# Shaping a nanobody against a filamentous hemagglutinin N-terminal domain

The target comes from a gammaproteobacterial protein containing a filamentous hemagglutinin N-terminal domain, and may be just one domain of that protein. The binder is a 124-residue nanobody.

Target sequence: MPIYLTAIPTRWHRIRVAGQKADIIVANPNGITCSGCSFINTNKAILTTGKVVLSDTSAIASYTVTDGKLTIGQNGMDATNSYAVLLADAIEINGKVNATNAMVGAGNFTFDNSTGAMTSADKSAMILQP

Starting nanobody: QVQLQESGGGLVQAGGSLRLSCAASGRTSSIYSMGWFRQAPGKEREFVAAIILRYNVEYDADSVKGRFAISRDNAKNTVYLQMNSLKPEDTAVYYCAALLRDLYIDDENYFDYWGQGTQVTVSS

Folding the sequences together gives this model.
């Protein structure tokens, strides 16, 4: 069951799920910096500057990314045993991201929460704009 | 309405440990998050730790660097702050606070209910 934290600050030290493993979504359109931050007992850790779009049942449907910067500072991100998903308009990775798997999506797009599909006006333009 | 009562503060030597308690009463089923804030003399109140009660998600501030841990009683109306490796700069009044909505859990301006505070003094 996903747990979303849409009002989390731009910086933190540790987020720990006590009890059953869960997915954690940190969403902050003003920006996110993780340097020496960690996630404990999570399946998936999603960090995004996108807006969380909820369904009629208040479940997370998608993330719409239009701006915002996500920075992984030199002390890195520890999401060991988790799948890390980083979604922002601009992403700067200056440290290690420890995760079982990681996905990084930069630019303007909609990320479908259930399928993981990214939809944008022009995915070719995102690749051609280094 | 929700009432919060802190306990467990006191004088402790540097390097020591202390456990604060916060008991909630009243309409406690409406509480989304409980957290700890602290205020040292001449400083603004700062976030220390919070727990989202429904999901048992524990969250701590960078300023305490993993030395403090928030937890809850199985009865779910009491949260604790375990403070280890205490330093003189941890000297402050520690406040328990309750947040009824899924808003920023580290921003004191969103917290609806506050305890009276408990003094923690760390001597060298």
């Amino acid at each position: 069951m996903p747990i979303y934290l849409t009002a989390i600050p731009t910086r933190w030290h540790r987020i720990r799920v006590a009890g059953q493993k869960a997915d954690i979504i940190v969403a902050n359109p003003n920006g996110i910096t993780c340097s020496g931050c960690s996630f404990i007992n999570t399946n998936k850790a999603i960090l995004t500057t996108g807006k969380v779009v909820l369904s009629d049942t208040s479940a997370i449907a998608s993330y719409t990314v239009t701006d915002g910067k996500l920075t992984i500072g030199q002390n890195g991100m520890d999401a060991t045993n988790s799948y890390a998903v980083l979604l922002a308009d601009a992403i700067e990775i200056n440290g290690k991201v420890n995760a079982t798997n990681a996905m990084v999506g930069a630019g303007n797009f909609t990320f479908d929460n259930s399928t993981g599909a990214m939809t944008s006006a022009d995915k070719s333009a995102m690749i051609l704009q280094p | 309405q929700v009432q919060l009562q802190e306990s467990g503060g006191g004088l402790v030597q540097a390097g020591g440990s202390l456990r604060l308690s916060c008991a909630a009463s009243g309409r406690t089923s409406s509480i989304y998050s409980m957290g700890w804030f602290r205020q040292a003399p001449g400083k603004e109140r700062e976030f220390v730790a919070a727990i989202i009660l429904r999901y048992n998600v524990e969250y701590d501030a960078d300023s305490v660097k993993g030395r403090f841990a928030i937890s809850r009683d199985n009865a779910k109306n009491t949260v604790y702050l375990q403070m280890n490796s205490l330093k003189p700069e941890d000297t402050a009044v520690y406040y328990c606070a309750a947040l009824l909505r899924d808003l920023y859990i580290d921003d004191e301006n969103y917290f609806d209910y506050w305890g009276q505070g408990t003094q923690v003094t760390v001597s060298s």

The site lies near the target's N terminus, where strand residues I3 to T6 and H13 to V17 flank a loop from A7 to W12. Nearby A18, I24 and V26 complete it. Its side chains range from hydrophobic (L5, I8, W12, I15) to positively charged (R11, R14, R16).

All structures and binding effects here come from computation, not measurement. Numbering runs sequentially along each chain, without an antibody scheme. Changes are always in the nanobody, and each mutant is built on and compared with the best design so far. The starting design has no reliable bound pose.

## Y32H, Y55K and D106F

These changes, one in each binding loop (CDR), are expected to hurt. Two tyrosines give way to more polar residues, and a CDR3 acid becomes aromatic. Neither design docks convincingly, so no contact can explain the decline.

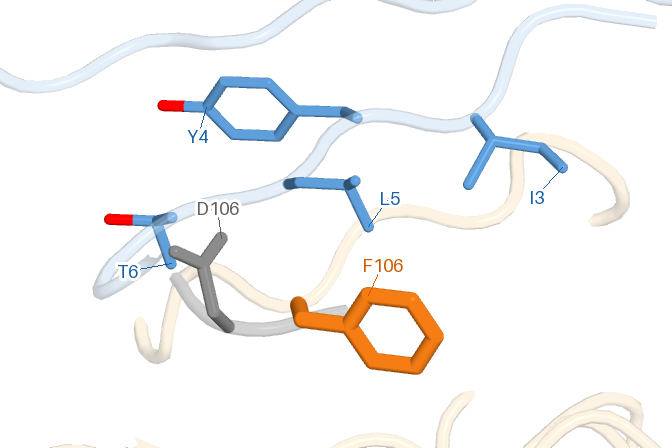
D106F near target I3 to T6, with the old binder laid onto the new pose and the old side chain gray, the new one orange and target residues blue. These views use one predicted model apiece and draw its polar contacts as dashes; a bond that most other predictions lack is treated as absent in the text.

## Y55L, V57W and Y104S

The expected effect is reduced affinity. CDR2 loses a ring at 55 and gains one at 57, while CDR3 trades a ring for a small hydroxyl. The pose stays uncertain, leaving the cause unknown.

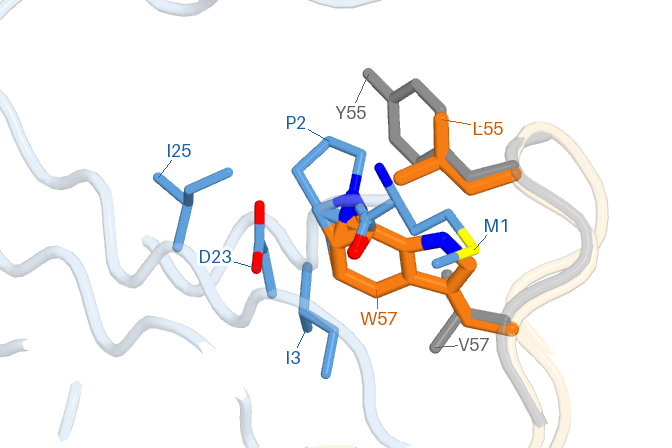
V57W and Y55L near target M1, P2, I3, D23 and I25, with the old binder laid onto the new pose.

## E58V, Y59F and D106N

This mutant is expected to reduce affinity. It removes two negative charges and a tyrosine hydroxyl from CDR2 and CDR3, but has no dependable interface to interpret.

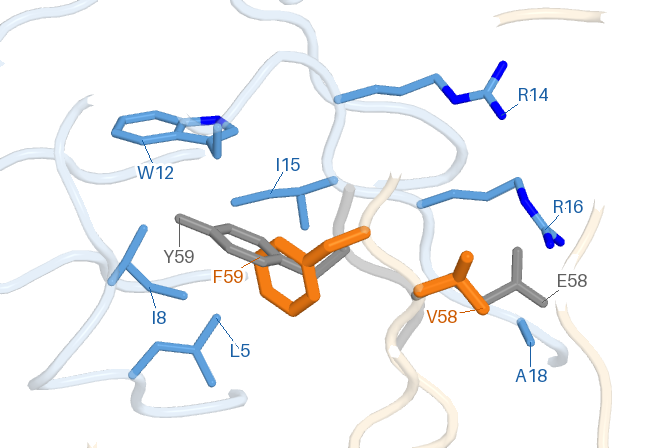
Y59F and E58V with target residues including W12, R14, I15 and R16.

## E58W, Y59G and D106V

Together, these are expected to hurt. Both acids become hydrophobic and position 59 loses its side chain, again without a settled pose. The starting design remains the best so far.

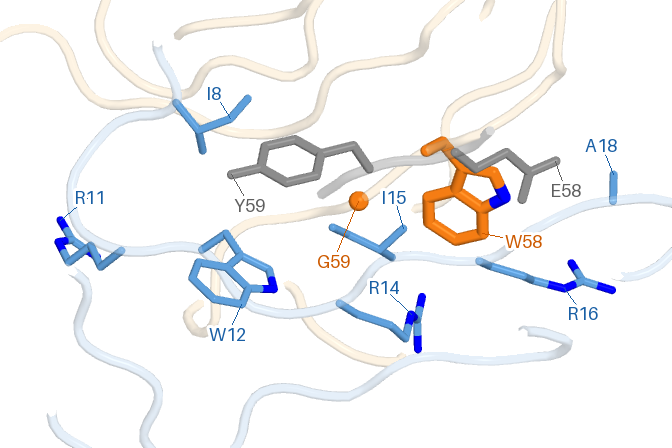
E58W and Y59G with target residues including W12, R14, I15 and R16.

## R101N, Y104F and I105T

These CDR3 changes are expected to enhance affinity greatly. A well-defined pose appears, with F104 nestled against target L5, A7, W12, I15 and V26. Phenylalanine plausibly suits this hydrophobic cluster because, unlike tyrosine, it has no hydroxyl that needs a partner when buried.

The backbone of F104 also hydrogen-bonds to the backbones of target T6 and I8. Next door, T105 rests against I8 and hydrogen-bonds to its backbone. N101 makes no lasting contact, though losing an arginine may ease the approach to a positively charged site.

F104 is the most conspicuous of the three, but none is tested alone, so the credit belongs to the set. All three are carried forward.

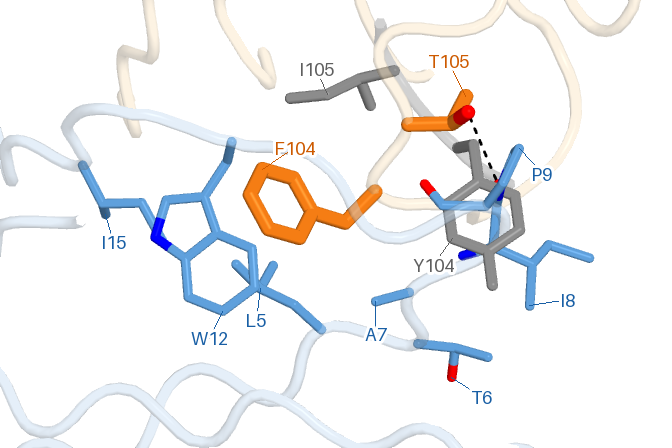
Y104F and I105T with target L5 to P9, W12 and I15, the old binder laid onto the new pose.

## Y59E, D102Y and D106V

This combination is expected to hurt badly. Beforehand, nanobody Y59 lies against target I15, D102 grazes T6, and D106 brushes P9 and R11. Afterward, the pose is unreliable. A charged glutamate is probably a poor neighbor for I15, and valine gives up an acid near R11, but these effects cannot be separated.

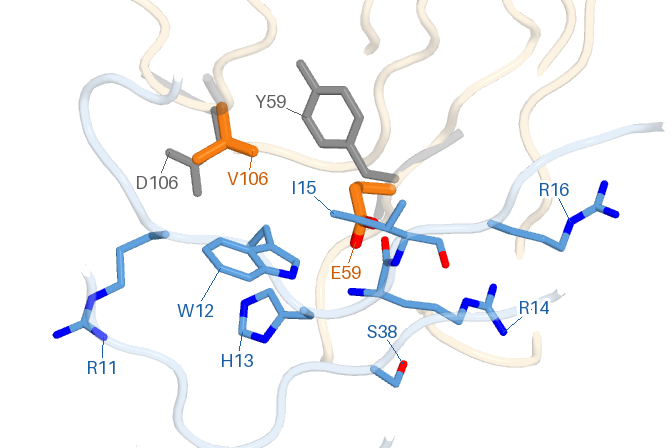
D106V and Y59E near target R11 to R16, with the mutant laid onto the earlier pose.

## Y59W, D107N and Y110L

A large reduction in affinity is expected here. In CDR2, W59 keeps the contact with target I15 and also reaches I8, P9 and W12, while framework D60 gains a backbone hydrogen bond with target H13. In CDR3, L110 loses the tyrosine's contact with I8, and position 107 has no steady partner either way.

The lost ring at 110 may matter, or the tryptophan may crowd the target's loop. Touching more residues does not guarantee a better design.

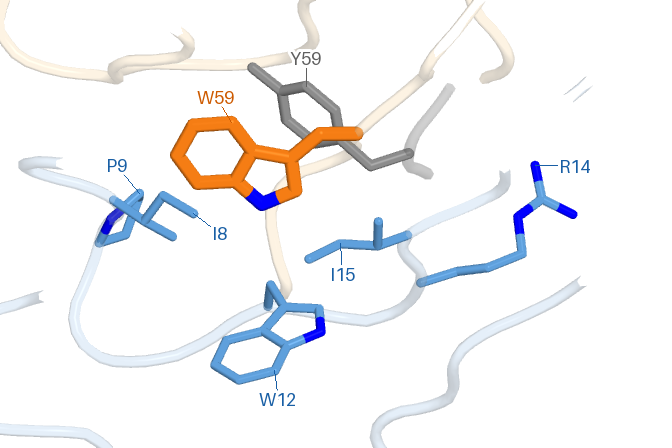
Y59W with target I8, P9, W12, R14 and I15.

## Y32F, Y55I and D107Y

The mutant is expected to reduce affinity sharply, and it no longer docks reliably. Nanobody Y55 had covered target I3 and L5, whereas Y32 only grazed L5 and D107 had no steady contact. Branched isoleucine may be unable to replace the broad ring at 55, although the other changes could contribute.

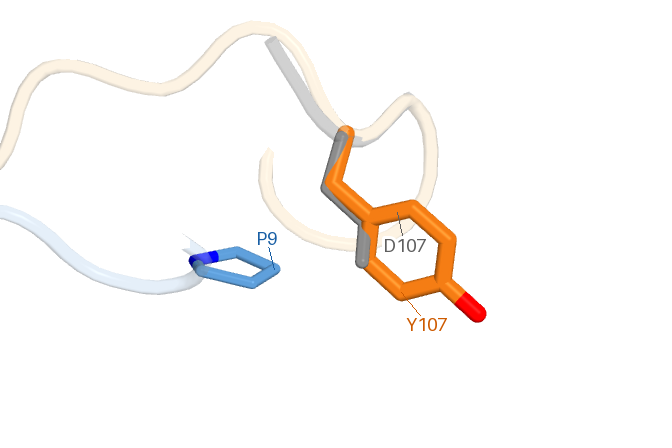
D107Y near target P9, with the mutant laid onto the earlier pose.

## Y55L, N56V and V57W

Changing these three CDR2 neighbors is expected to hurt considerably. Originally, Y55 and V57 both lean on target I3, and N56 forms a backbone hydrogen bond with A18. The mutant has no trustworthy pose. Every replacement is hydrophobic, which suggests that this stretch needs the right shape as well as nonpolar surface.

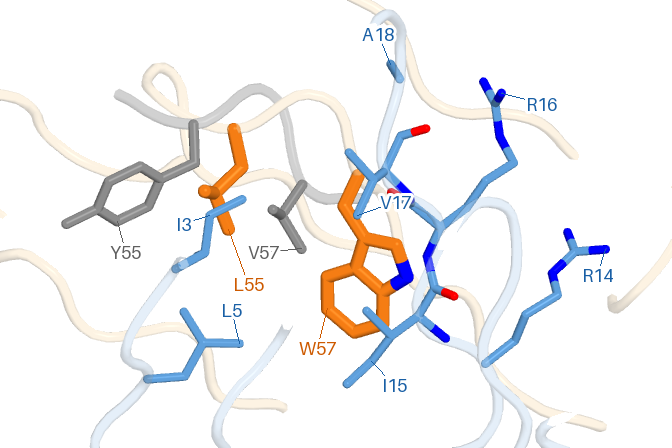
V57W and Y55L near target I3, L5 and R14 to A18, with the mutant laid onto the earlier pose.

## V57G, D102S and Y110F

Expect a steep loss of affinity from this set, which also leaves the pose uncertain. Glycine removes the side chain that met target I3 and may loosen CDR2. Serine replaces an acid that only skimmed T6, and phenylalanine keeps the ring that met I8 but drops its hydroxyl. V57G is a plausible culprit, though it is not isolated.

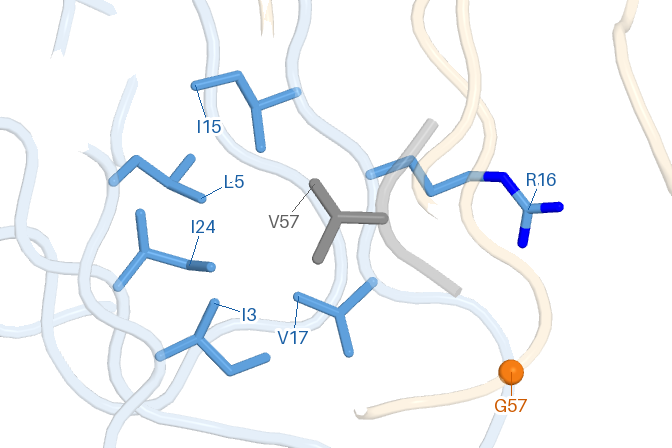
V57G near target I3, L5, I15, V17 and I24, with the mutant laid onto the earlier pose.

## Y55R, N56D and Y110W

These changes are expected to do substantial harm. They put charges where nanobody Y55 met target I3 and L5 and where N56 paired with A18, and they enlarge the ring beside I8. No convincing pose remains. Arginine, like isoleucine and leucine, may be a poor substitute for the flat tyrosine at 55.

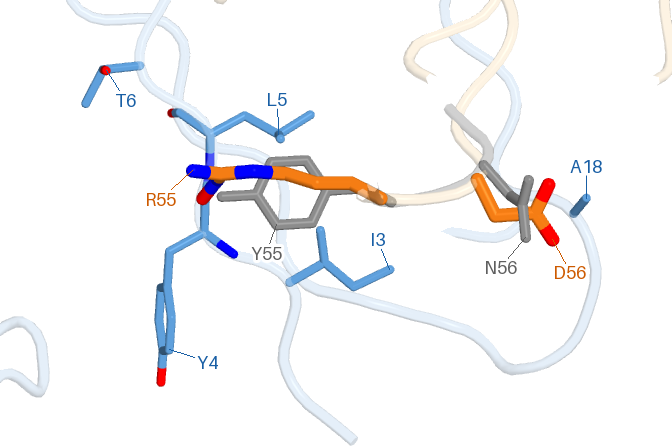
Y55R and N56D with target I3 to T6 and A18.

## Y32E, S33R and L99A

This set is expected to help. Nanobody Y32 gives up its faint contact with target L5, and none of the new residues, two in CDR1 and one in CDR3, steadily touches the target.

The interface shifts elsewhere. Nanobody N56 now rests against target A18, framework D60 gains a backbone hydrogen bond with H13, and framework K65 also meets H13, while I52 leaves L5. The changes may act indirectly by resettling the loops, but the contacts do not establish why they are favored. This mutant becomes the best design so far.

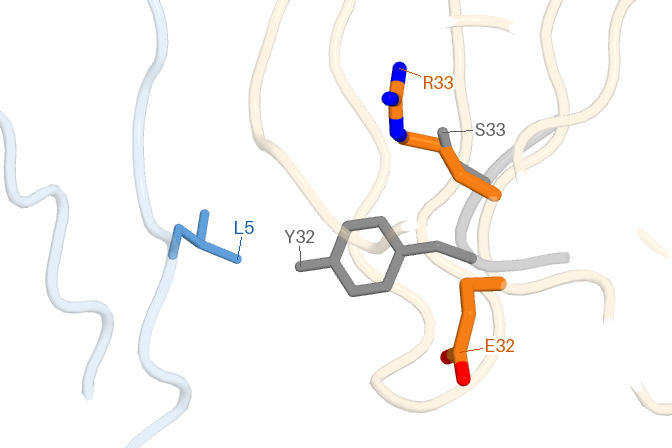
Y32E and S33R with target L5.

## N56F, E58D and L103Y

The result is expected to be much lower affinity. Yet F56 keeps both the backbone bond and the packing with target A18, and Y103 still lies against T6 and I8. Like the glutamate before it, D58 forms a backbone hydrogen bond and a salt bridge with target R16. It also packs against R16 and adds a salt bridge to R14.

These contacts do not explain the loss, and the extra salt bridge is not enough to prevent it.

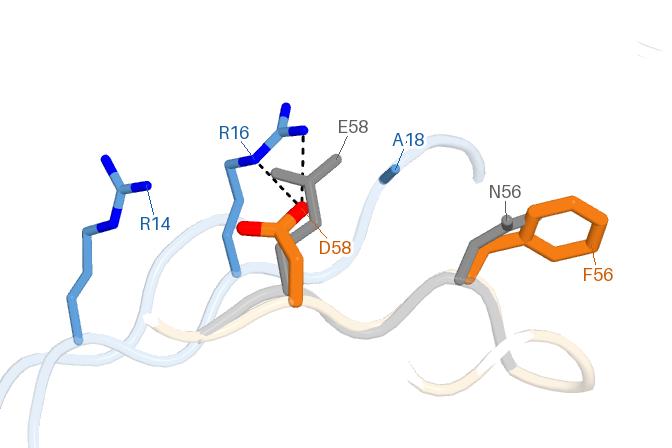
E58D and N56F with target R14, R16 and A18.

## Y55L, N56V and V57E

This CDR2 mutant is expected to hurt severely. The pose supported by contacts with target I3 and A18 becomes unreliable. Glutamate brings a charge to hydrophobic I3, but Y55L and N56V also fare badly alongside tryptophan at 57, so charge need not be the cause.

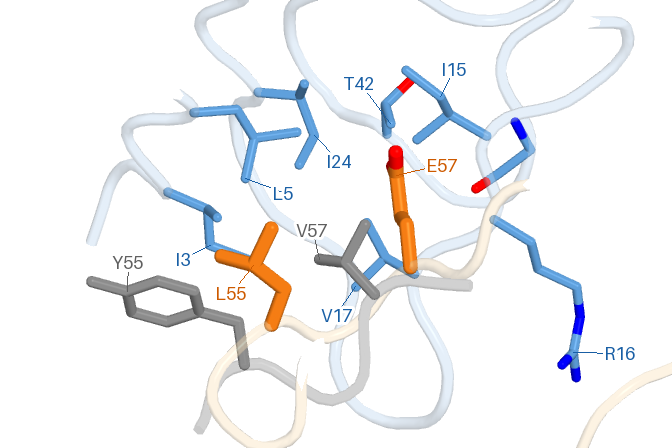
Y55L and V57E near target I3, L5, I15, V17 and I24, with the mutant laid onto the earlier pose.

## L103P, Y110E and F111Y

Affinity is expected to fall a long way with these CDR3 changes. Leucine at 103 had rested on target T6 and I8, whereas proline merely skims T6. E110 loses its contact with I8, position 111 has no steady partner either way, and the unchanged F104 loses target W12. The likely reading is that I8 is left uncovered while proline distorts the loop holding F104.

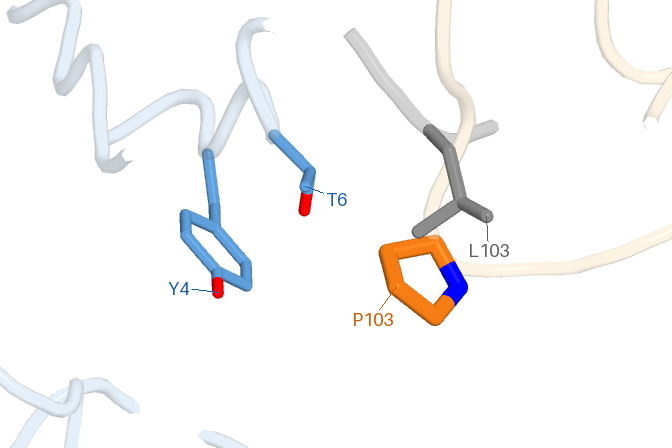
L103P near target Y4 and T6, with the old binder laid onto the new pose.

## The resulting design

The best design overall combines R101N, Y104F and I105T with Y32E, S33R and L99A. Its modelled interface is confident, and its expected affinity is far above that of the start.

Final nanobody: QVQLQESGGGLVQAGGSLRLSCAASGRTSSIERMGWFRQAPGKEREFVAAIILRYNVEYDADSVKGRFAISRDNAKNTVYLQMNSLKPEDTAVYYCAAALNDLFTDDENYFDYWGQGTQVTVSS

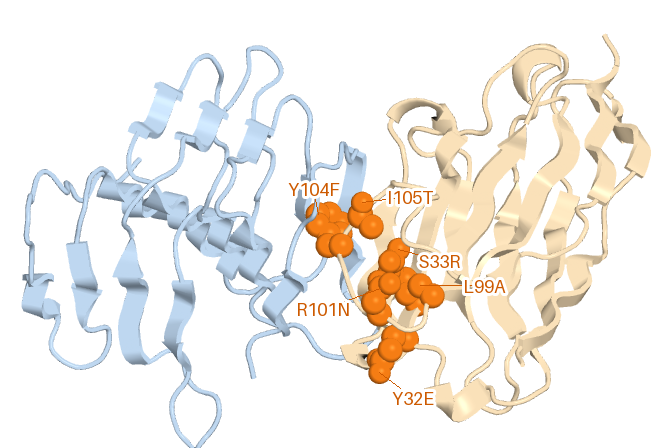
The whole final complex, with the target pale blue, the binder pale orange and side chains that differ from the start as orange spheres.

## What this target wants from a binder

The predictions favor a nonpolar ring at nanobody position 104, set among target L5, A7, W12, I15 and V26 and held by backbone hydrogen bonds to T6 and I8. Around it, leucine at 103, threonine at 105 and tyrosine at 110 cover target I8. Aspartate at 106 hydrogen-bonds to target T10 and the backbone of R11.

In CDR2, they favor tyrosine at 55 and valine at 57 against target I3, and tyrosine at 59 against I15. Nanobody N56, E58 and framework D60 pair backbone to backbone along the target's H13 to A18 stretch, while the two acids form salt bridges with R16 and R14, respectively.

The predictions discourage replacing Y55 or Y110, putting proline at 103, placing charges against the hydrophobic patches, or adding bulk simply to gain contacts. Because every mutant carries three changes, these preferences are inferences from combinations and remain untested individually.